# Substitutions in a nanobody against an anti-sigma factor antagonist

The target was a bacterial anti-sigma factor antagonist.

Target sequence: MEILKTEEHGVIILSPDGRLDSNSAPILEQEIGLIDSDDKGHHLLLDFSRVEYISSAGLRVVLKTVKERQTASKAFAVSNMQDHVREVFEISGFDSYVTIHHDTLKAIESFKV

Starting nanobody, numbered sequentially along the chain: QVQLVESGGGLVQAGGSLRLSCAASGRTDDIIYMGWFRQAQGKEREFVATIFTIFDIIYYTNSVKGRFTISRDDATNTVYLQMNSLKPEDTAIYYCAALLLGSPRTVERPEAYNYWGQGTQVTVSS

A model of the two together, with the target as the first chain:
Amino acid sequence: MEILKTEEHGVIILSPDGRLDSNSAPILEQEIGLIDSDDKGHHLLLDFSRVEYISSAGLRVVLKTVKERQTASKAFAVSNMQDHVREVFEISGFDSYVTIHHDTLKAIESFKV
Amino acid sequence: QVQLVESGGGLVQAGGSLRLSCAASGRTDDIIYMGWFRQAQGKEREFVATIFTIFDIIYYTNSVKGRFTISRDDATNTVYLQMNSLKPEDTAIYYCAALLLGSPRTVERPEAYNYWGQGTQVTVSS
């Protein structure tokens, strides 16, 4: 799994490519941990536009990130989910725990307010 | 790939207490819900309680609210069911179950759970 990292307007954007499963979820978790250890107060956005599949292991990484960033008072959201990936969140009821935006620009704007 | 082992069942008088334990082993990192179901003789398996492992959100069936408490020890991957004020109608085989992916709407359904223990008998005499 490759993860593109960019920064815009105080928001770090991680863009994973491919499947978020038990083999790849630790890679994303490690990247998030590196950002959190930097302690610069950046907001975090996961751009899921290229995430084609998510397992329970991938869901755990996302939900764990919500909990950890809430505790640290650092904002976190996910954007650009493909319909079938977003459906996994909705069927699981996890969309009530995770801030989800339809597109990345709206997500970045939401952090400015 | 997940193994669940229950313990703590037995015979108890009405009004008494028991504590059930369920130890999980194997690939436990993927478990989102762990919980308890029970099956009385001649009846369908029914939901008792479950815990959402990430946010510690707990669900109970109405008949056990206020009497049963579910808890989890993350260090040991063990889930407990503290059963107080036991009634003869609580007599059943109690099963531990684990769910990898589910929603609040499905956590009460036995069909949603991926892994099951072998069960432990709880008998409450009047």

All structures and binding effects described here were computed, not measured.

## 1. I32V

Predicted affinity decreased with I32V in CDR1. The binder's Ile32 had rested against the target's Phe94, whereas the mutant could not be placed reliably on the target. Valine is one carbon shorter and may have reached that ring less well. The starting design remained the running best.

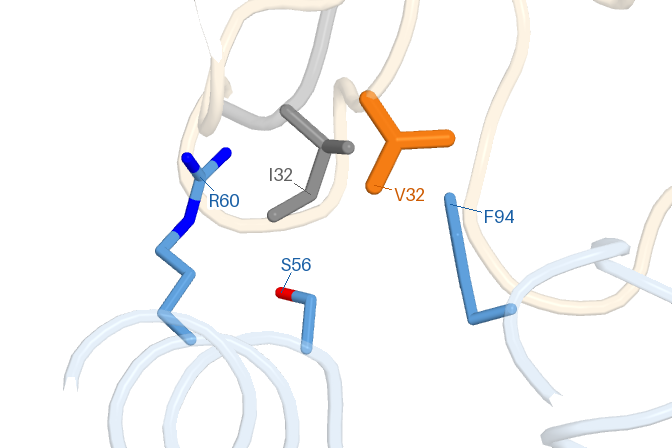
I32V, with the old side chain in gray, the new one in orange, and target Ser56, Arg60 and Phe94 in blue. Throughout, dashed lines are the polar contacts of just the one model drawn; only those that persist from model to model count as bonds in the text.

## 2. I32F

I32F was predicted to boost binding and became the running best. Where isoleucine had touched only the target's Phe94, the ring also reached Ser56, Arg60 and Leu63, and binder Leu101 gained contact with Phe94. Fuller packing apparently outweighed the losses, which included the hydrogen bond from binder Arg27 to target Ser22.

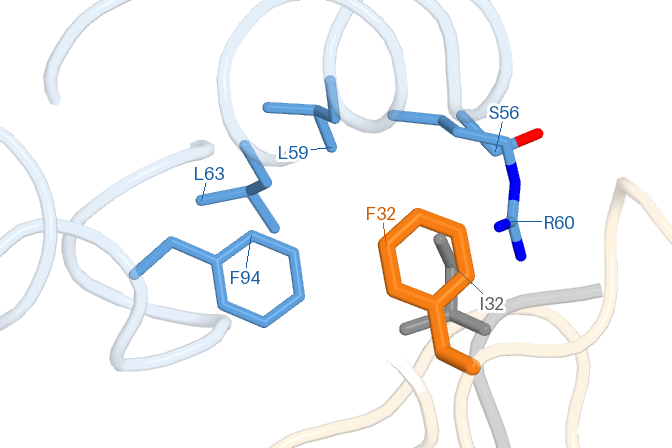
I32F among target Ser56, Leu59, Arg60, Leu63 and Phe94.

## 3. S103I

The CDR3 mutant S103I was predicted to bind far worse and was dropped. Binder Ser103 had lain against target Ser92, and no dependable complex emerged with isoleucine. A bulky, branched side chain may not have fitted where the small, polar one sat.

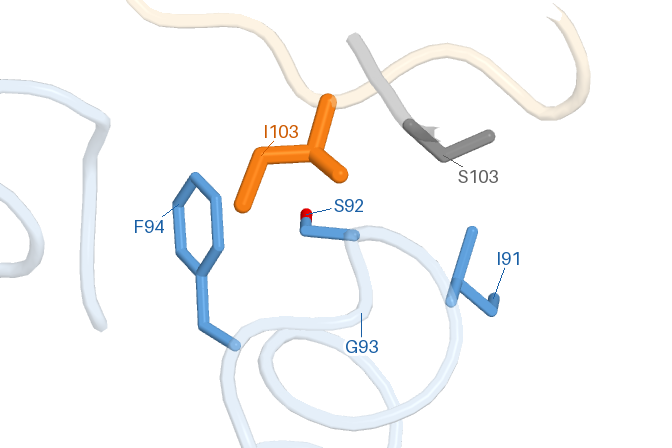
S103I laid onto the earlier design's pose, near target Ile91, Ser92, Gly93 and Phe94.

## 4. T28A+Y33D

The modelled interaction got much weaker with T28A+Y33D, and neither substitution was kept. Neither original CDR1 residue had touched the target consistently, and the mutant's placement was uncertain. Contacts therefore did not explain the loss, nor could it be assigned to one substitution.

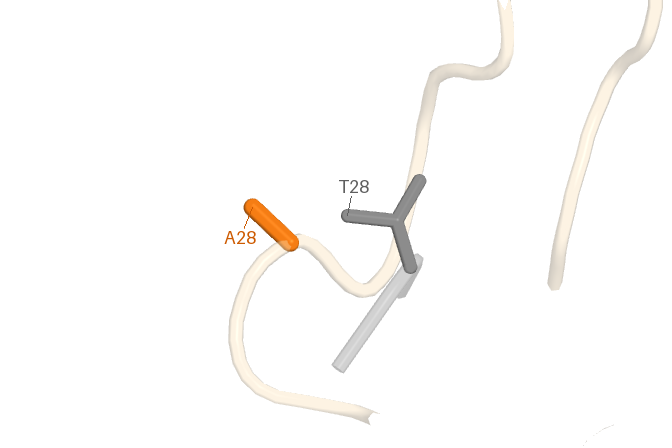
T28A laid onto the earlier design's pose, with no target residue close enough to draw.

## 5. I31Y

With I31Y, predicted affinity increased, and the substitution joined I32F in the running best. This CDR1 position hydrogen-bonded to target Arg60 through its backbone both before and after. New packing appeared elsewhere, between binder Phe32 and target Leu59 and between binder Leu101 and target Ser92, so tyrosine may have helped indirectly by adjusting how the loops sat.

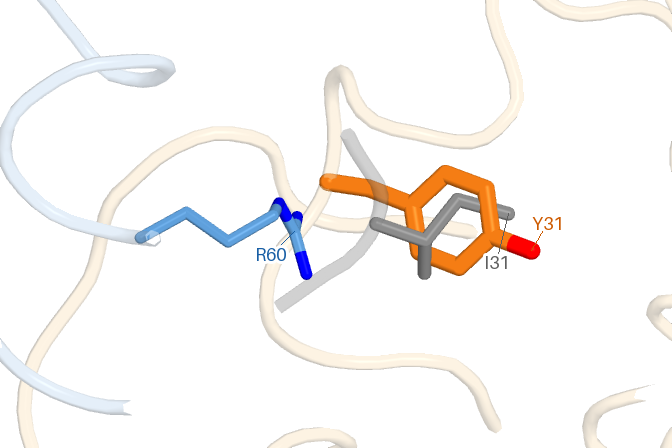
I31Y beside target Arg60.

## 6. F55L

F55L in CDR2 was predicted to diminish binding and was set aside. Binder Phe55 had spanned the target's Leu63, Val66, Lys67 and Tyr97, but leucine reached only the last two. A new salt bridge from binder Asp56 to Lys67 and new packing of binder Phe52 against Leu63 apparently did not make up for the broad ring.

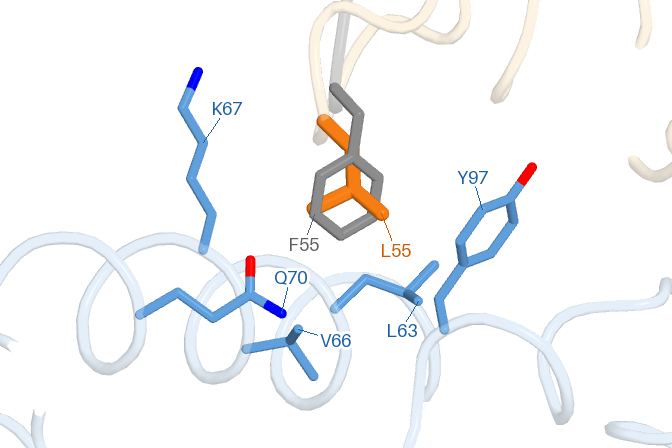
F55L with target Leu63, Val66, Lys67, Gln70 and Tyr97.

## 7. T53D

T53D left predicted affinity about the same, so the running best stood. Thr53 in CDR2 had only grazed target Arg60, while aspartate formed a salt bridge with it. The cost of stripping water from two charged groups may have cancelled their attraction.

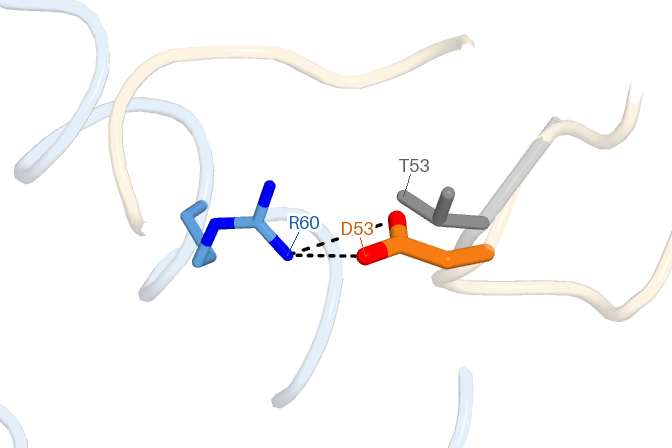
T53D next to target Arg60.

## 8. F32L+F55L

The F32L+F55L mutant was expected to be a far weaker binder and was discarded. The two binder rings had covered a patch that included target Leu59, Leu63, Val66, Phe94 and Tyr97, and without them no reliable binding arrangement was found. The drop exceeded that for F55L alone, suggesting that the ring at position 32 also mattered.

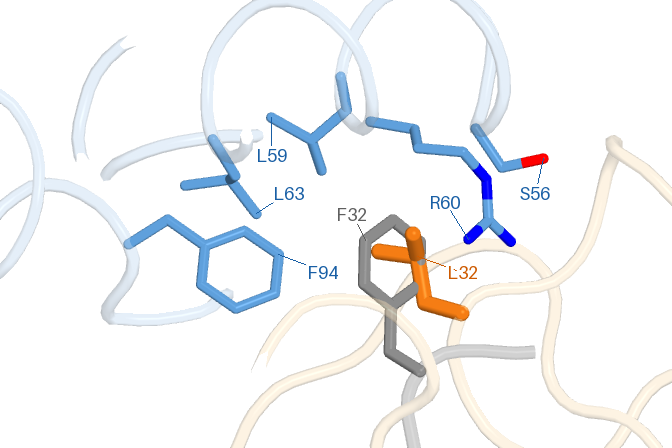
F32L with target Ser56, Leu59, Arg60, Leu63 and Phe94.

## 9. T53D+L101F

The modelled interaction got stronger with T53D+L101F, and both entered the running best. Binder Asp53 again paired with target Arg60, while Phe101 in CDR3 met the same target residues as leucine had: Leu59, Ser92 and Phe94. Binder Asp56 gained a salt bridge to target Lys67, and the backbone hydrogen bond of binder Asp29 moved from target Arg60 to Ser56.

Because T53D alone had been neutral, the gain probably depended on L101F, by itself or together with the aspartate. The larger ring may have covered this mostly hydrophobic spot more fully.

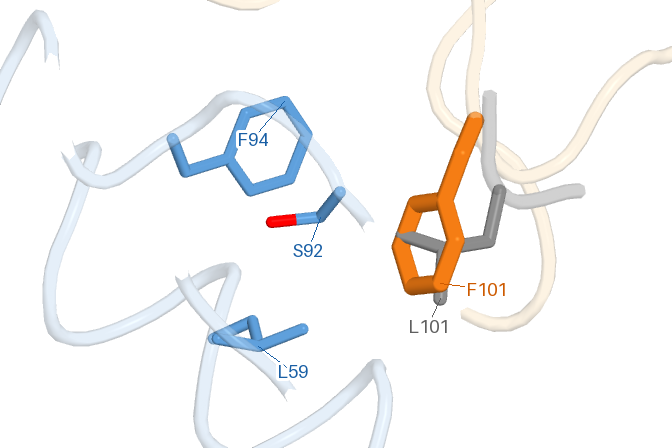
L101F against target Leu59, Ser92 and Phe94.

## 10. F52L

The F52L mutant was predicted to bind worse and was not retained. Leucine at this CDR2 position still touched the target's Phe94 and Tyr97, so a loss of partners did not explain the result. Those two aromatic residues may have packed better against another ring.

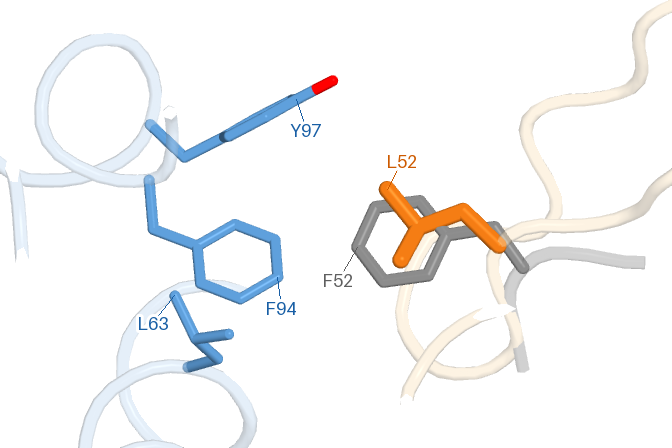
F52L near target Leu63, Phe94 and Tyr97.

## 11. Y33W

Predicted affinity decreased sharply with Y33W, so tyrosine stayed. Binder Tyr33 had made no lasting target contact, and tryptophan only brushed target Phe94. Although binder Phe55 regained target Leu63, three binder-to-target contacts disappeared: Phe52 to Tyr97, Phe101 to Phe94, and the Asp56 salt bridge to Lys67. The bulkier indole may have displaced neighbouring interface residues.

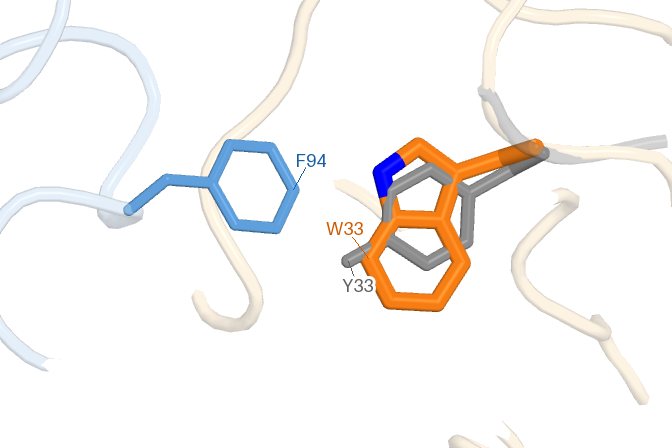
Y33W beside target Phe94.

## 12. F55L

Repeated on the current running best, F55L was predicted to diminish binding greatly and was again dropped. Binder Phe55 had contacted target Lys67 and Tyr97, and leucine held only Tyr97. The adjacent Ile54 also lost its packing against target Lys64 and its backbone hydrogen bond to Lys67, suggesting that the ring helped seat this stretch of CDR2.

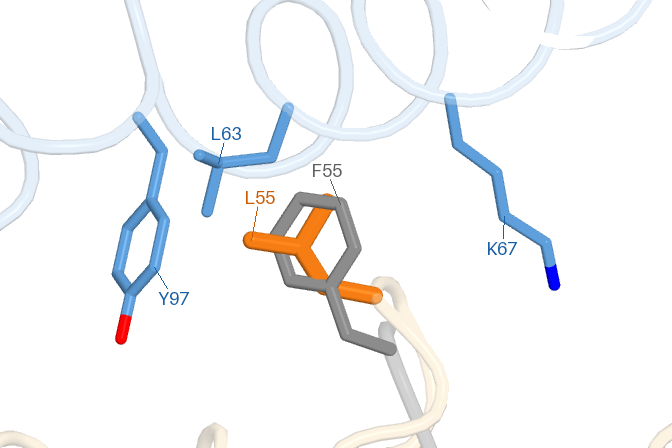
F55L with target Leu63, Lys67 and Tyr97.

## 13. D29I

D29I made the modelled interaction much weaker and was not carried forward. Asp29 in CDR1 had touched target Ala57 and used its backbone to hydrogen-bond to Ser56. The mutant gave no trustworthy complex, perhaps because a branched, nonpolar residue disfavored the loop shape behind those contacts.

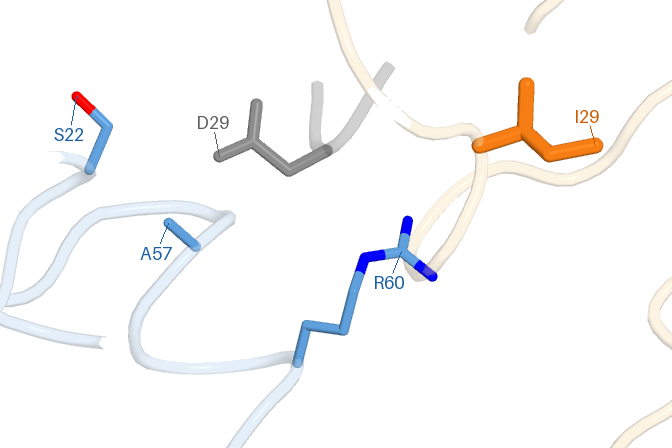
D29I laid onto the earlier design's pose, near target Ser22, Ala57 and Arg60.

## 14. I58T

The I58T mutant was predicted to bind about as well as the running best, which stayed in place. Neither isoleucine nor threonine at this CDR2 position engaged the target steadily, consistent with the lack of effect.

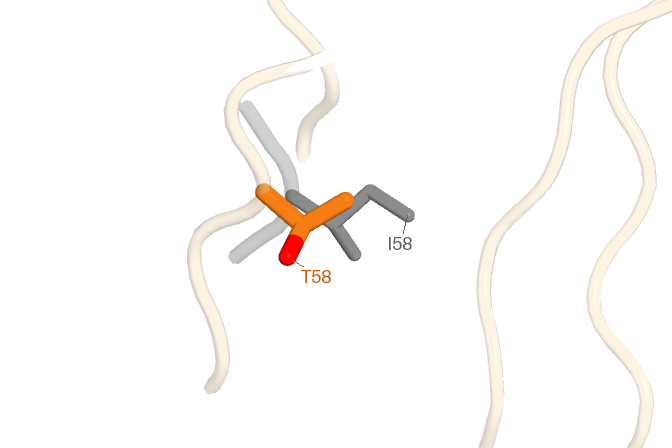
I58T, with no target residue near enough to show.

## 15. Y33W+E108P

Y33W+E108P was expected to yield a weaker binder, and the pair was set aside. Neither position held a stable target contact before or after. As with Y33W alone, binder Phe52 lost target Tyr97 and binder Asp56 lost its salt bridge to Lys67. The penalty was smaller this time, so the CDR3 proline may have partly offset the tryptophan.

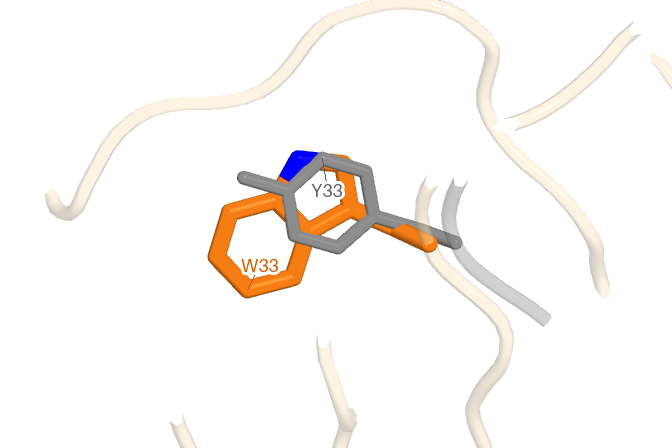
Y33W, with no target residue within drawing range.

## 16. D29N

Predicted affinity was essentially unchanged by D29N, and the running best kept aspartate. Asparagine preserved the backbone hydrogen bond to target Ser56 and the contact with Ala57, and added a hydrogen bond to Arg60. Taken with D29I, this suggested that the position needed a small, polar residue but not a charge.

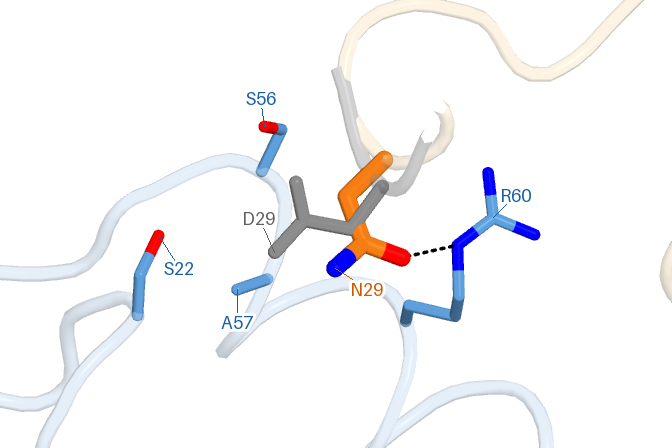
D29N among target Ser22, Ser56, Ala57 and Arg60.

## 17. F32L

On its own, F32L was predicted to diminish binding, so phenylalanine stayed. The ring had pressed against target Ser56, Leu59, Arg60, Leu63 and Phe94, whereas leucine lost Leu63 and only skimmed the rest. CDR1 hydrogen bonds rearranged, and binder Asp56 lost its salt bridge. As with isoleucine and valine, a smaller aliphatic side chain seemed to underfill the site.

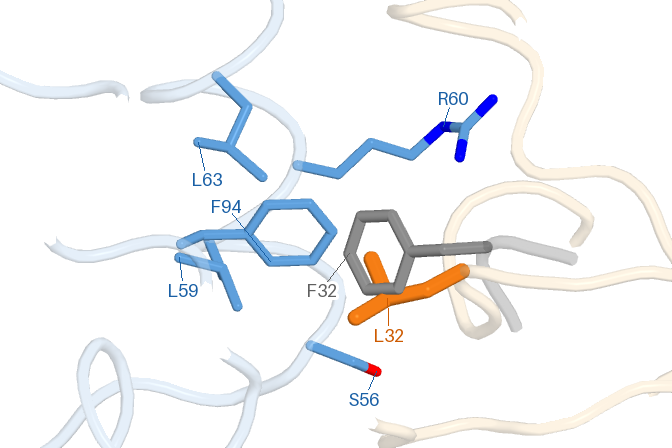
F32L facing target Ser56, Leu59, Arg60, Leu63 and Phe94.

## 18. R105S+A112L

The R105S+A112L mutant was predicted to bind better and became the running best. Neither CDR3 position made a persistent target contact before or after, so contacts did not explain the gain. An effect on loop shape was possible, but neither substitution was tested alone.

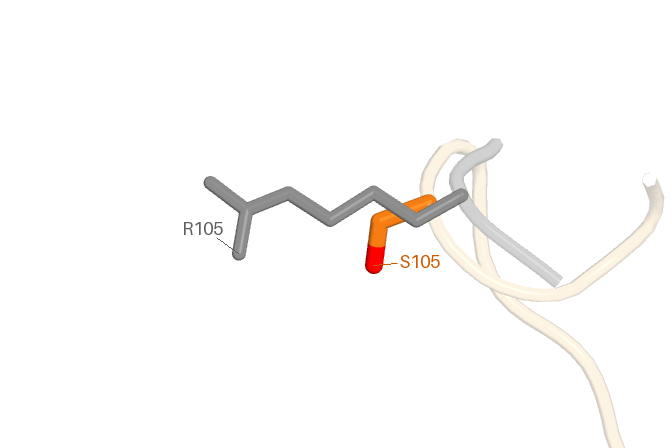
R105S, with no target residue close enough to appear.

## The overall best design

The best design carried I31Y+I32F+T53D+L101F+R105S+A112L. It was predicted to bind far better than the starting nanobody, and its interface was modelled with confidence.

Final sequence: QVQLVESGGGLVQAGGSLRLSCAASGRTDDYFYMGWFRQAQGKEREFVATIFDIFDIIYYTNSVKGRFTISRDDATNTVYLQMNSLKPEDTAIYYCAALLFGSPSTVERPELYNYWGQGTQVTVSS

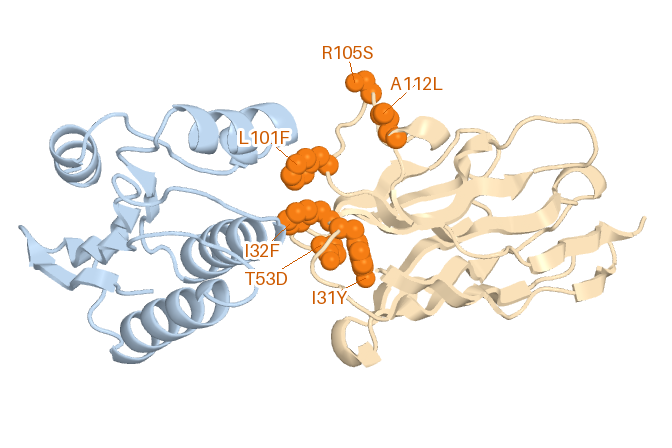
The whole final complex, with the target in pale blue, the binder in pale orange, and side chains that differ from the start as orange spheres.

## What the predictions favored

Above all, the predictions favored aromatic side chains against the target's hydrophobic helical surface. Binder Phe32 and Phe101 shared target Leu59 and Phe94, binder Phe52 covered Leu63, Phe94 and Tyr97, and binder Phe55 lay against Val66, Lys67 and Tyr97. Binder Ile54 and Ile57 added further packing. Leucine was a poorer choice at positions 32, 52 and 55, and probably at 101.

Polar contacts centred on two basic target residues. Arg60 paired with binder Asp53 and the backbone of Tyr31, where tyrosine was preferred to isoleucine, while Lys67 paired with binder Asp56 and the backbone of Ile54. Adding a salt bridge or hydrogen bond to Arg60 did not by itself increase predicted affinity.

The predictions also favored small, polar residues at binder positions 29 (aspartate or asparagine) and 103 (serine), tyrosine at 33, and Ser105 with Leu112 as a pair. The changes to avoid were shrinking the interface rings, placing isoleucine at 29 or 103, and enlarging Tyr33 to tryptophan.